# Fitting a nanobody to the polar edges of BcsD

A protein surface lined with threonines, histidines and exposed backbone poses an awkward problem. Water already satisfies its polar groups, so a binder must replace the hydrogen bonds it displaces while covering enough nonpolar surface to make the exchange worthwhile. This nanobody faced such a site on the cellulose biosynthesis protein BcsD from Asaia.

Target sequence: MISPDFSLFIHSLATELELQAGAEESDALLFSIGKRVAARLPLPHCHTTASFELECNAILALIGWGRIALEYDPQKNILHLYINDHPQVGALGKPVGTWFASFYAGALTAWFAQTGETVTLRHVTAASGNGLAFAVDARD

Starting nanobody: QVQLQESGGGLVQAGGSLRLSCAASGNTDSIFTVGWYRQAPGKEREFVAAIGLLGRTNYADSVKGRFTISRDNAKNTVYLQMNSLKPEDTAVYYCASWLEEYWGQGTQVTVSS

Backbone model:
């Protein structure tokens, strides 16, 4: 028995959304979808960076959507978040590789809010090239 | 599981200043949002100020401009600098984690006329 391969459908959906609504609206939609997922799969109470990483990874493992790592420098007050083994839209055209960045930004922003941390995730270039990276900033 | 311990309370004359500390322990990782609350005798506990991991602050209107919340994340410690103290600031001051799940034991602040 063969599981469905959703890659071509997801790639086509991403392309069609971008063509019809533009990249900005597609990113906003993915962000909203991420928030909805976080609302349906809420964190238990997390009070530290370690418990947040652990509990987010438990949910992500349940749905098969990669894993996160937090890197926090308490002396410089710099927090970075990396995502590895995330789903990828294949190399059949646009969007490629990082299409889900706005989805993850939405989900993680909502999960942070559940811990009392109001933040913005700013997409940055990942050092490894295969993952997603965010700078985590306080939201004003 | 997080343990919180307040310190820095005491007796001070009106117009004076105090700095309270809230040290988080039990886990070596950085604590998220911490809030200060206070309770005067015969009154309900009330919110004073809160600070997030990345420095976002929130204050009760009654203390804005007089109190400053800050944190030193290398020490996992949150501070409340209380200036221009008034007798109505007299209370036991508590620090607490997000959603008030973990509380410190409290530190007494007494402001005399």

All structures and outcomes here were computed, and none was measured in an experiment. Residues are numbered sequentially along each chain, without an antibody numbering scheme. Each candidate carried substitutions in the template, meaning the best nanobody so far.

## 1. Phe32Tyr

In CDR1, Phe32 lay against the target's His47, Thr48, Thr49, Phe52, Phe112, Thr115 and Glu117. Replacing it with tyrosine ranked far lower. No reliable binding arrangement emerged, perhaps because the added hydroxyl was hard to accommodate in a partly nonpolar pocket.

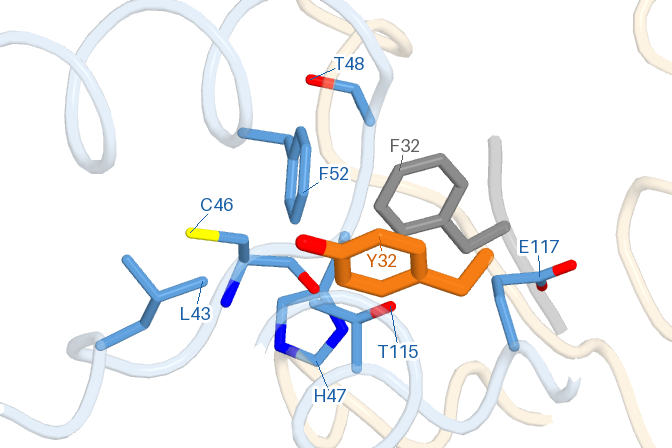
Phe32Tyr laid onto the template's pose, with the old side chain gray, the new one orange and target residues including His47, Phe52 and Thr115 blue. These views use one predicted model apiece and draw its polar contacts as dashes; the discussion ignores those that don't recur across predictions.

## 2. Phe32Leu

The same pocket-filling phenylalanine became leucine. This candidate ranked higher and became the template. Leu32 kept the backbone hydrogen bond to target His47 but no longer reached Phe52 or Phe112, while the nanobody's Thr33 gained contact with target Gly116. A smaller nonpolar residue may have let the loop settle more comfortably.

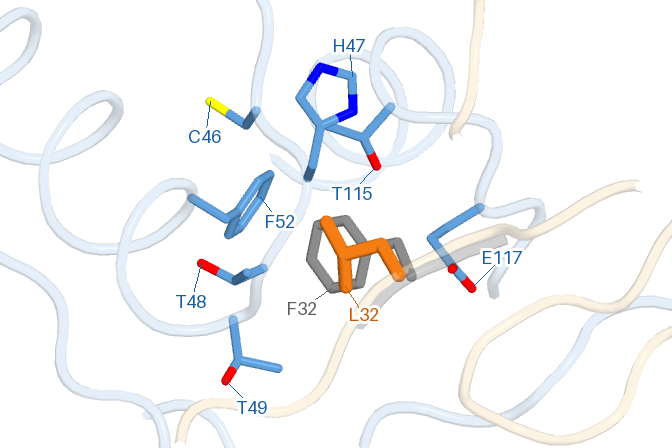
Phe32Leu among target residues His47, Thr49, Phe52 and Thr115.

## 3. Arg56Met and Trp98Leu

Arg56 in CDR2 touched target Thr118 and hydrogen-bonded to the Arg139 backbone. Trp98 in CDR3 bonded to the target's Gln114 backbone and covered Thr115 and Gly116. Substituting methionine and leucine was expected to hurt badly.

Those hydrogen bonds disappeared: Met56 lay against target Thr118, Arg139 and Asp140, while Leu98 reached only Gly116. Reduced CDR3 coverage was a plausible cause, though neither substitution was tested alone.

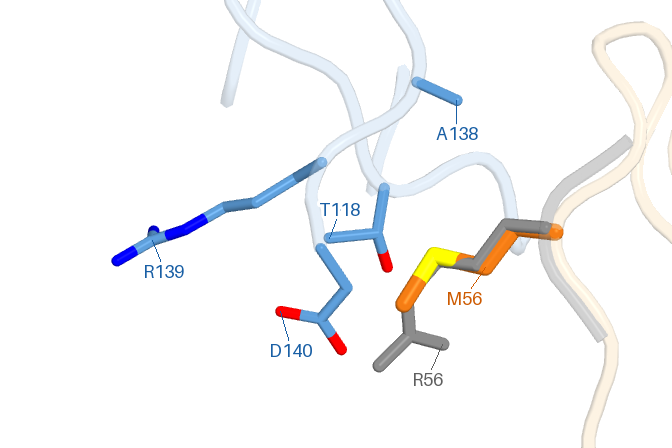
Arg56Met beside target Thr118, Arg139 and Asp140.

## 4. Leu54Tyr

Leu54 in CDR2 rested on the target strand at Val136, Asp137 and Ala138. With tyrosine there, the nanobody was expected to be a much weaker binder. It could not be placed with confidence, and the larger, more polar ring may have fitted this patch poorly.

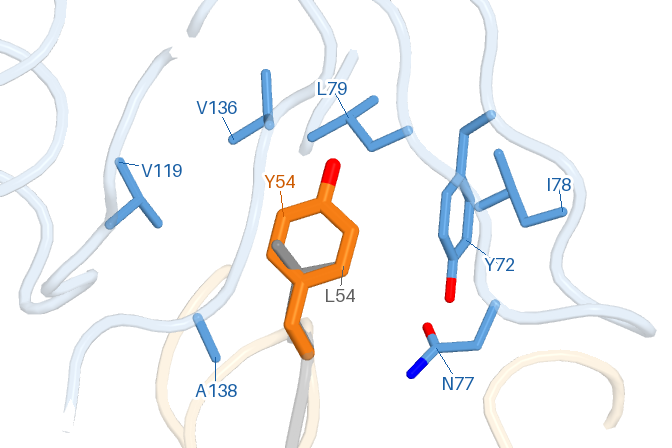
Leu54Tyr overlaid on the template's pose near target Val119, Val136 and Ala138.

## 5. Thr33Ser and Leu53Arg

Serine replaced Thr33, which hydrogen-bonded to target Gly116 and Glu117. Arginine replaced Leu53, which touched target Tyr72 and bonded to Glu117 through its own backbone. The pair ranked far lower. The predicted complex was too uncertain to explain why, although partly burying a charge could have been costly.

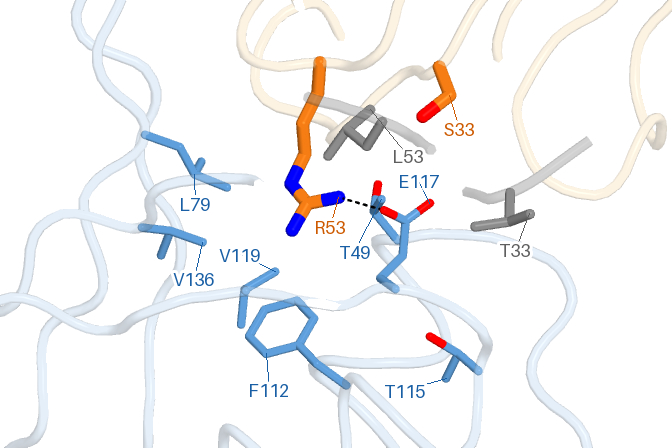
Thr33Ser and Leu53Arg with target Thr49, Glu117 and Val119.

## 6. Leu32Asn and Leu53Pro

These leucines made backbone hydrogen bonds to target His47 and Glu117, respectively. Changing them to asparagine and proline was expected to hurt severely, and left no dependable model of the complex. Asparagine would bring a polar amide into the pocket, and proline lacks a backbone NH, so either could have been responsible.

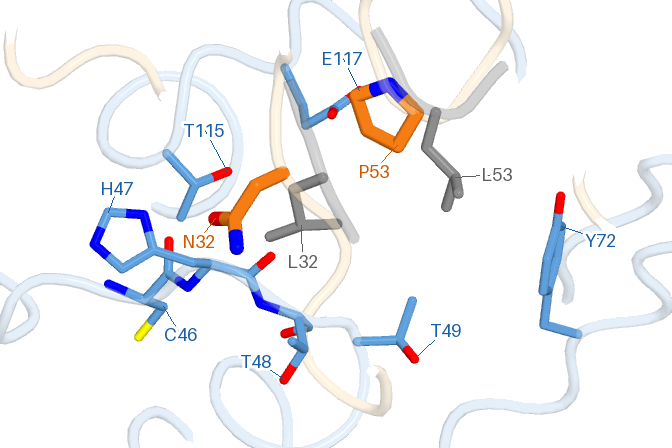
Leu32Asn and Leu53Pro superimposed on the template's pose near target His47, Tyr72 and Glu117.

## 7. Arg56Thr

Threonine replaced the arginine that touched target Thr118 and bonded to the Arg139 backbone. The ranking was essentially unchanged, and the template stayed. Thr56 only grazed target Thr118, Ala138 and Arg139, suggesting that the arginine's hydrogen bond had contributed little.

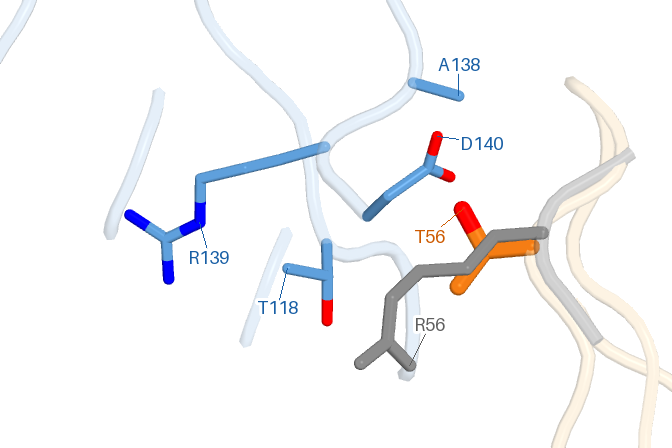
Arg56Thr next to target Thr118, Ala138 and Arg139.

## 8. Tyr102Asn

Tyr102 in CDR3 leaned against target His47. The asparagine candidate ranked far below the template and had no well-defined position on BcsD. A short amide probably could not replace the broad ring against the histidine, though the tyrosine may also have supported its own loop.

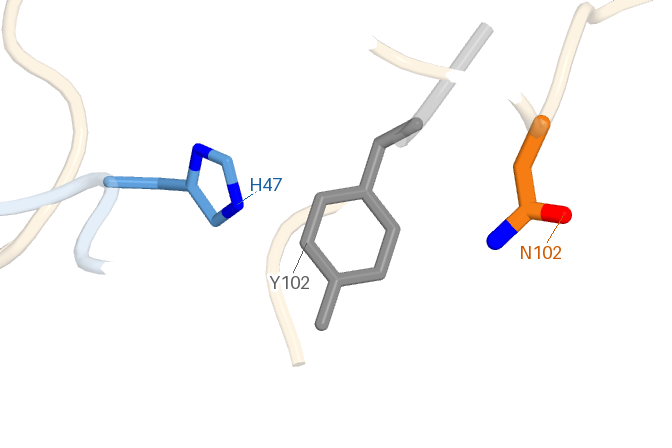
Tyr102Asn laid onto the template's pose beside target His47.

## 9. Ser30Thr

Ser30 in CDR1 paired its backbone with that of target Thr49 and touched Tyr72. Threonine made no appreciable difference to the ranking and was not carried forward. It kept the same contacts, so its extra methyl group apparently added little.

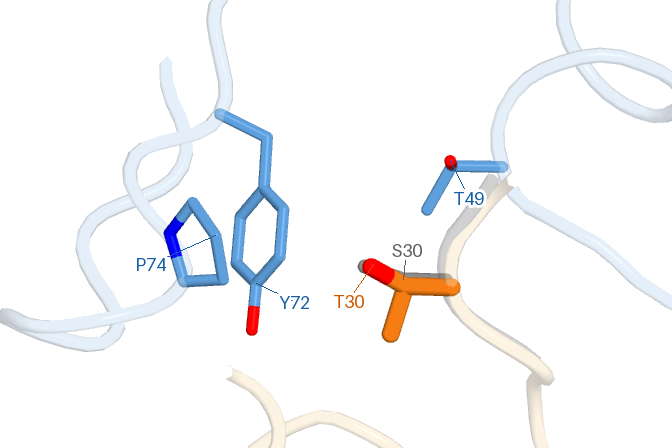
Ser30Thr with target Thr49, Tyr72 and Pro74.

## 10. Leu32His

Histidine took the place of Leu32, which sat against target His47, Thr48, Thr49, Thr115 and Glu117. A much weaker binder was predicted, with no trustworthy placement. Like the tyrosine and asparagine candidates, this one suggested that the pocket disfavored polar side chains.

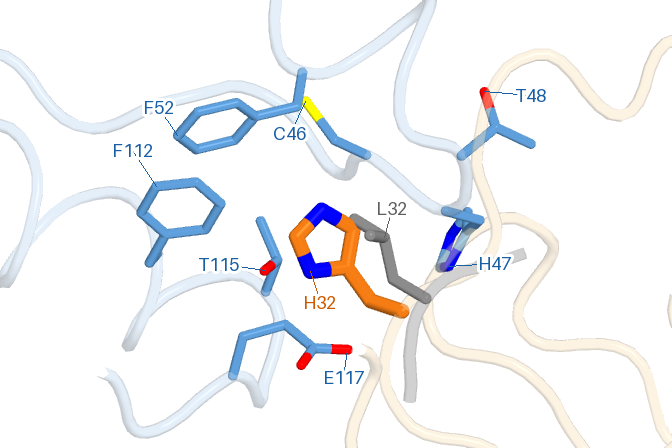
Leu32His overlaid on the template's pose among target His47, Phe52 and Phe112.

## 11. Asp29Leu and Arg56Tyr

In the template, Asp29 contacted target Thr48 and Ala50, while Arg56 reached Thr118 and Arg139. Leucine and tyrosine together ranked lower. Leu29 only brushed target Thr49, Tyr56 kept just Thr118, and the nanobody's framework residue Asn73 lost its close contact with target Tyr72. Since the arginine had seemed dispensable, a disturbed CDR1 was a plausible cause, but the tyrosine could not be excluded.

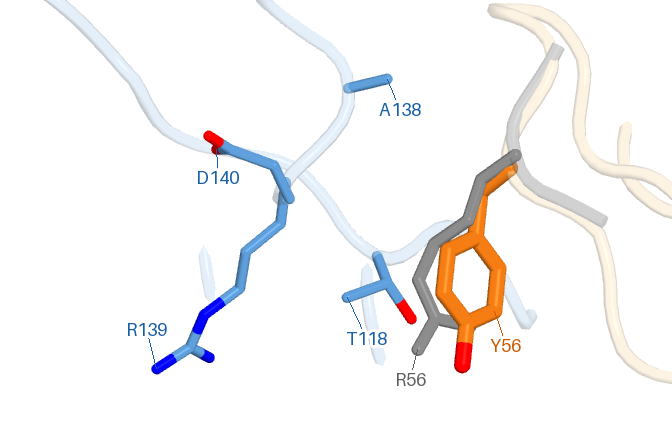
Arg56Tyr near target Thr118, Ala138 and Arg139.

## 12. Trp98Thr and Leu99Phe

Trp98, lying along target Gln114 to Gly116, became threonine, and Leu99, touching target His45, became phenylalanine. The combination was expected to help and became the new template.

Thr98 hydrogen-bonded to the target's Thr115 backbone and, through its own backbone, to His47. Phe99 spanned target His45 and Thr115, although the nanobody's Thr33 lost some contact with Gly116. Moving the aromatic bulk along by one position may have helped CDR3 bridge these target segments, but the credit belonged to the pair.

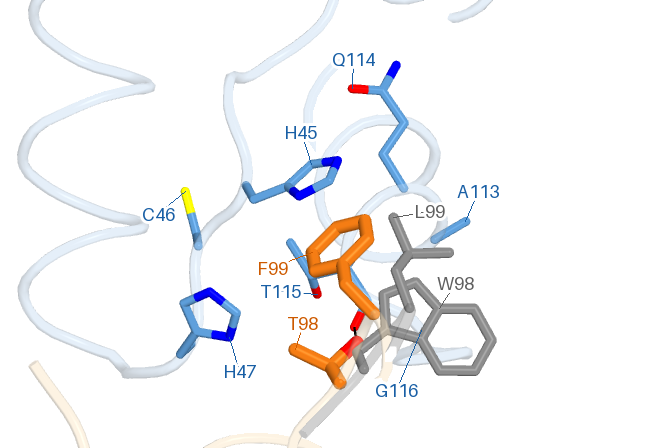
Trp98Thr and Leu99Phe facing target His45, His47 and Thr115.

## 13. Thr98Lys and Phe99Val

Lysine and valine replaced the new bridge across target His45, His47 and Thr115. This candidate ranked much lower. Lys98 made only glancing contact with target Gly116, as did Val99 with His45 and Gln114. The nanobody's Ser97 gained a hydrogen bond to target His47, apparently too little to offset the lost bonds and ring.

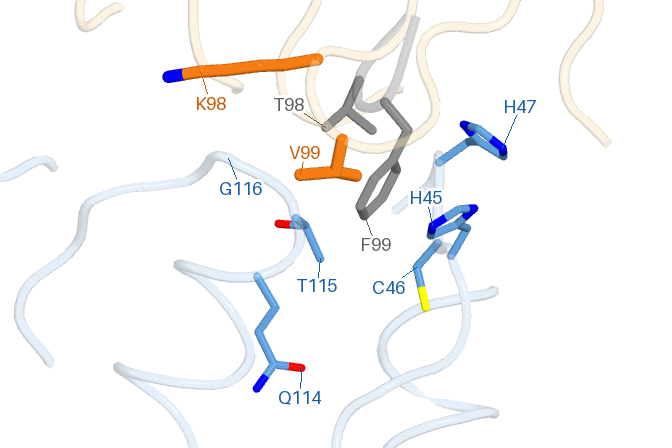
Thr98Lys and Phe99Val near target His45, Gln114 and Gly116.

## 14. Leu53His and Leu54Met

These CDR2 leucines contacted target Tyr72, Glu117 and the strand from Val136 to Ala138. Exchanging them for histidine and methionine was expected to weaken binding greatly. No convincing interface was predicted, leaving the cause unresolved, though leucine's branched, nonpolar shape may have mattered at either position.

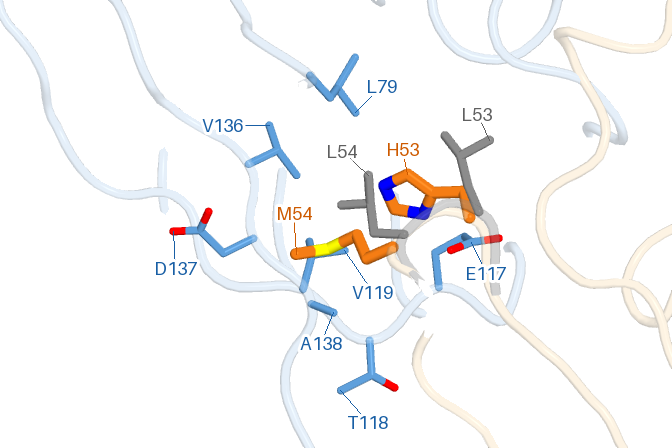
Leu53His and Leu54Met superimposed on the template's pose near target Glu117, Val119 and Val136.

## 15. Phe99Leu and Glu101Gln

Phe99 touched target His45 and Thr115, while Glu101 hydrogen-bonded to His45 and His47. The candidate with leucine and glutamine ranked far lower. Leu99 retained only Thr115, Gln101 had no lasting contact with BcsD, and Thr98 lost its bond to target His47, despite some gains elsewhere. The histidines probably suited a carboxylate better than a neutral amide, although losing the ring may also have hurt.

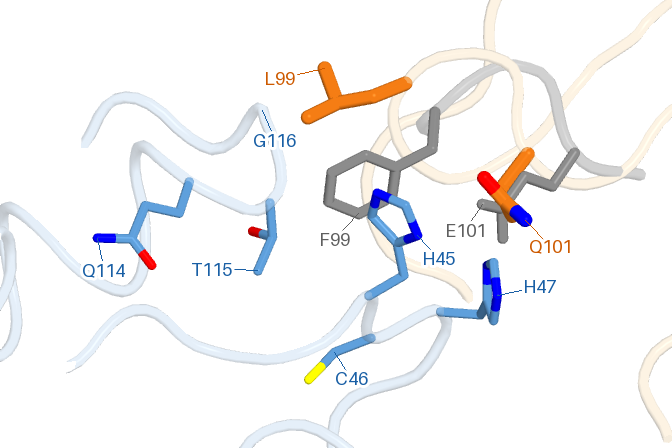
Phe99Leu and Glu101Gln beside target His45, His47 and Thr115.

## 16. Ser30Leu and Leu32Phe

Ser30, beside target Thr49 and Tyr72, became leucine, while Leu32, in the pocket bordered by His47 and Thr115, reverted to phenylalanine. This candidate was expected to be a stronger binder, and both substitutions were kept.

Leu30 added close contact and further hydrogen bonding with target Thr49. Phe32 regained target Phe52 and Phe112 and touched Cys46. The nanobody's Leu53 and Leu54 gained contact with target Glu117 and Val119, respectively, while its Asp29 lost contacts and Thr33 lost the Gly116 bond. Because phenylalanine had earlier ranked below leucine, its value may have depended on Leu30 or the altered CDR3, or Leu30 may have supplied the whole gain.

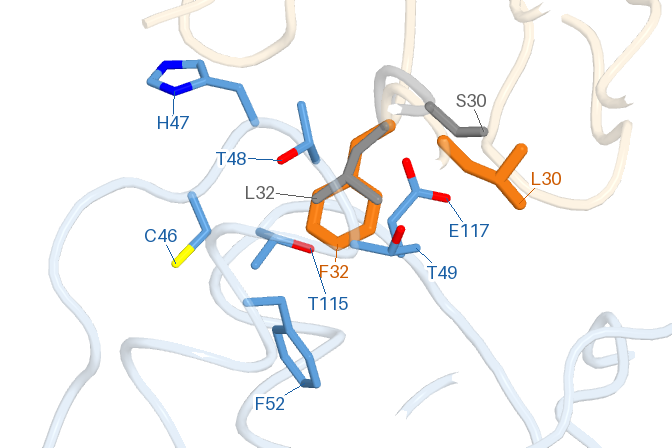
Ser30Leu and Leu32Phe with target Cys46, Thr49 and Phe52.

## The best design

Candidate 16 was the best overall, ranking far above the start with a confidently predicted interface. Its net substitutions were Ser30Leu, Trp98Thr and Leu99Phe.

Final nanobody: QVQLQESGGGLVQAGGSLRLSCAASGNTDLIFTVGWYRQAPGKEREFVAAIGLLGRTNYADSVKGRFTISRDNAKNTVYLQMNSLKPEDTAVYYCASTFEEYWGQGTQVTVSS

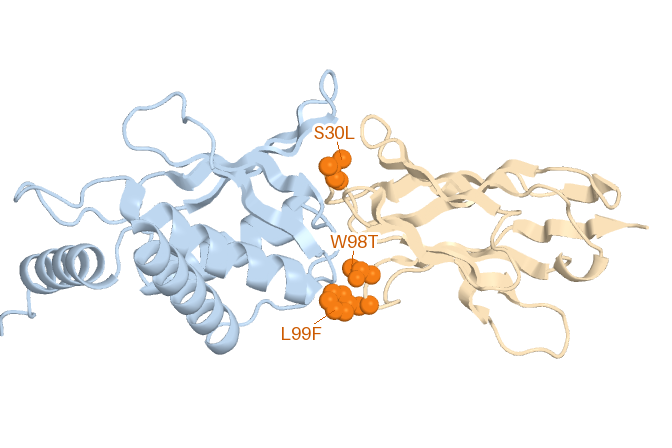
The whole final complex, with BcsD pale blue, the nanobody pale orange and side chains that differ from the start shown as orange spheres.

## What BcsD wants from a binder

The predictions favored hydrogen bonds along the site's polar edges, with nonpolar side chains beside them. In CDR1, that meant backbone pairing with target His47 and Thr49 and leucine or phenylalanine at position 32, with the best design combining Phe32 and Leu30. It also retained Thr33 bonded to target Glu117, Leu53 alongside, and Leu54 against the target's valines.

In CDR3, the favored arrangement paired a small hydrogen-bonding Thr98 with an aromatic Phe99, while acidic Glu101 met target His45 and His47 and the Tyr102 ring covered His47.

Nanobody position 56 appeared less demanding, since threonine served about as well as arginine. The predictions argued against polar side chains at 32, tyrosine at 54 and a small amide at 102. On the less direct evidence of paired substitutions, they also discouraged charged, polar or proline residues at 53, giving up the Thr98 and Phe99 pairing, and neutralizing Glu101.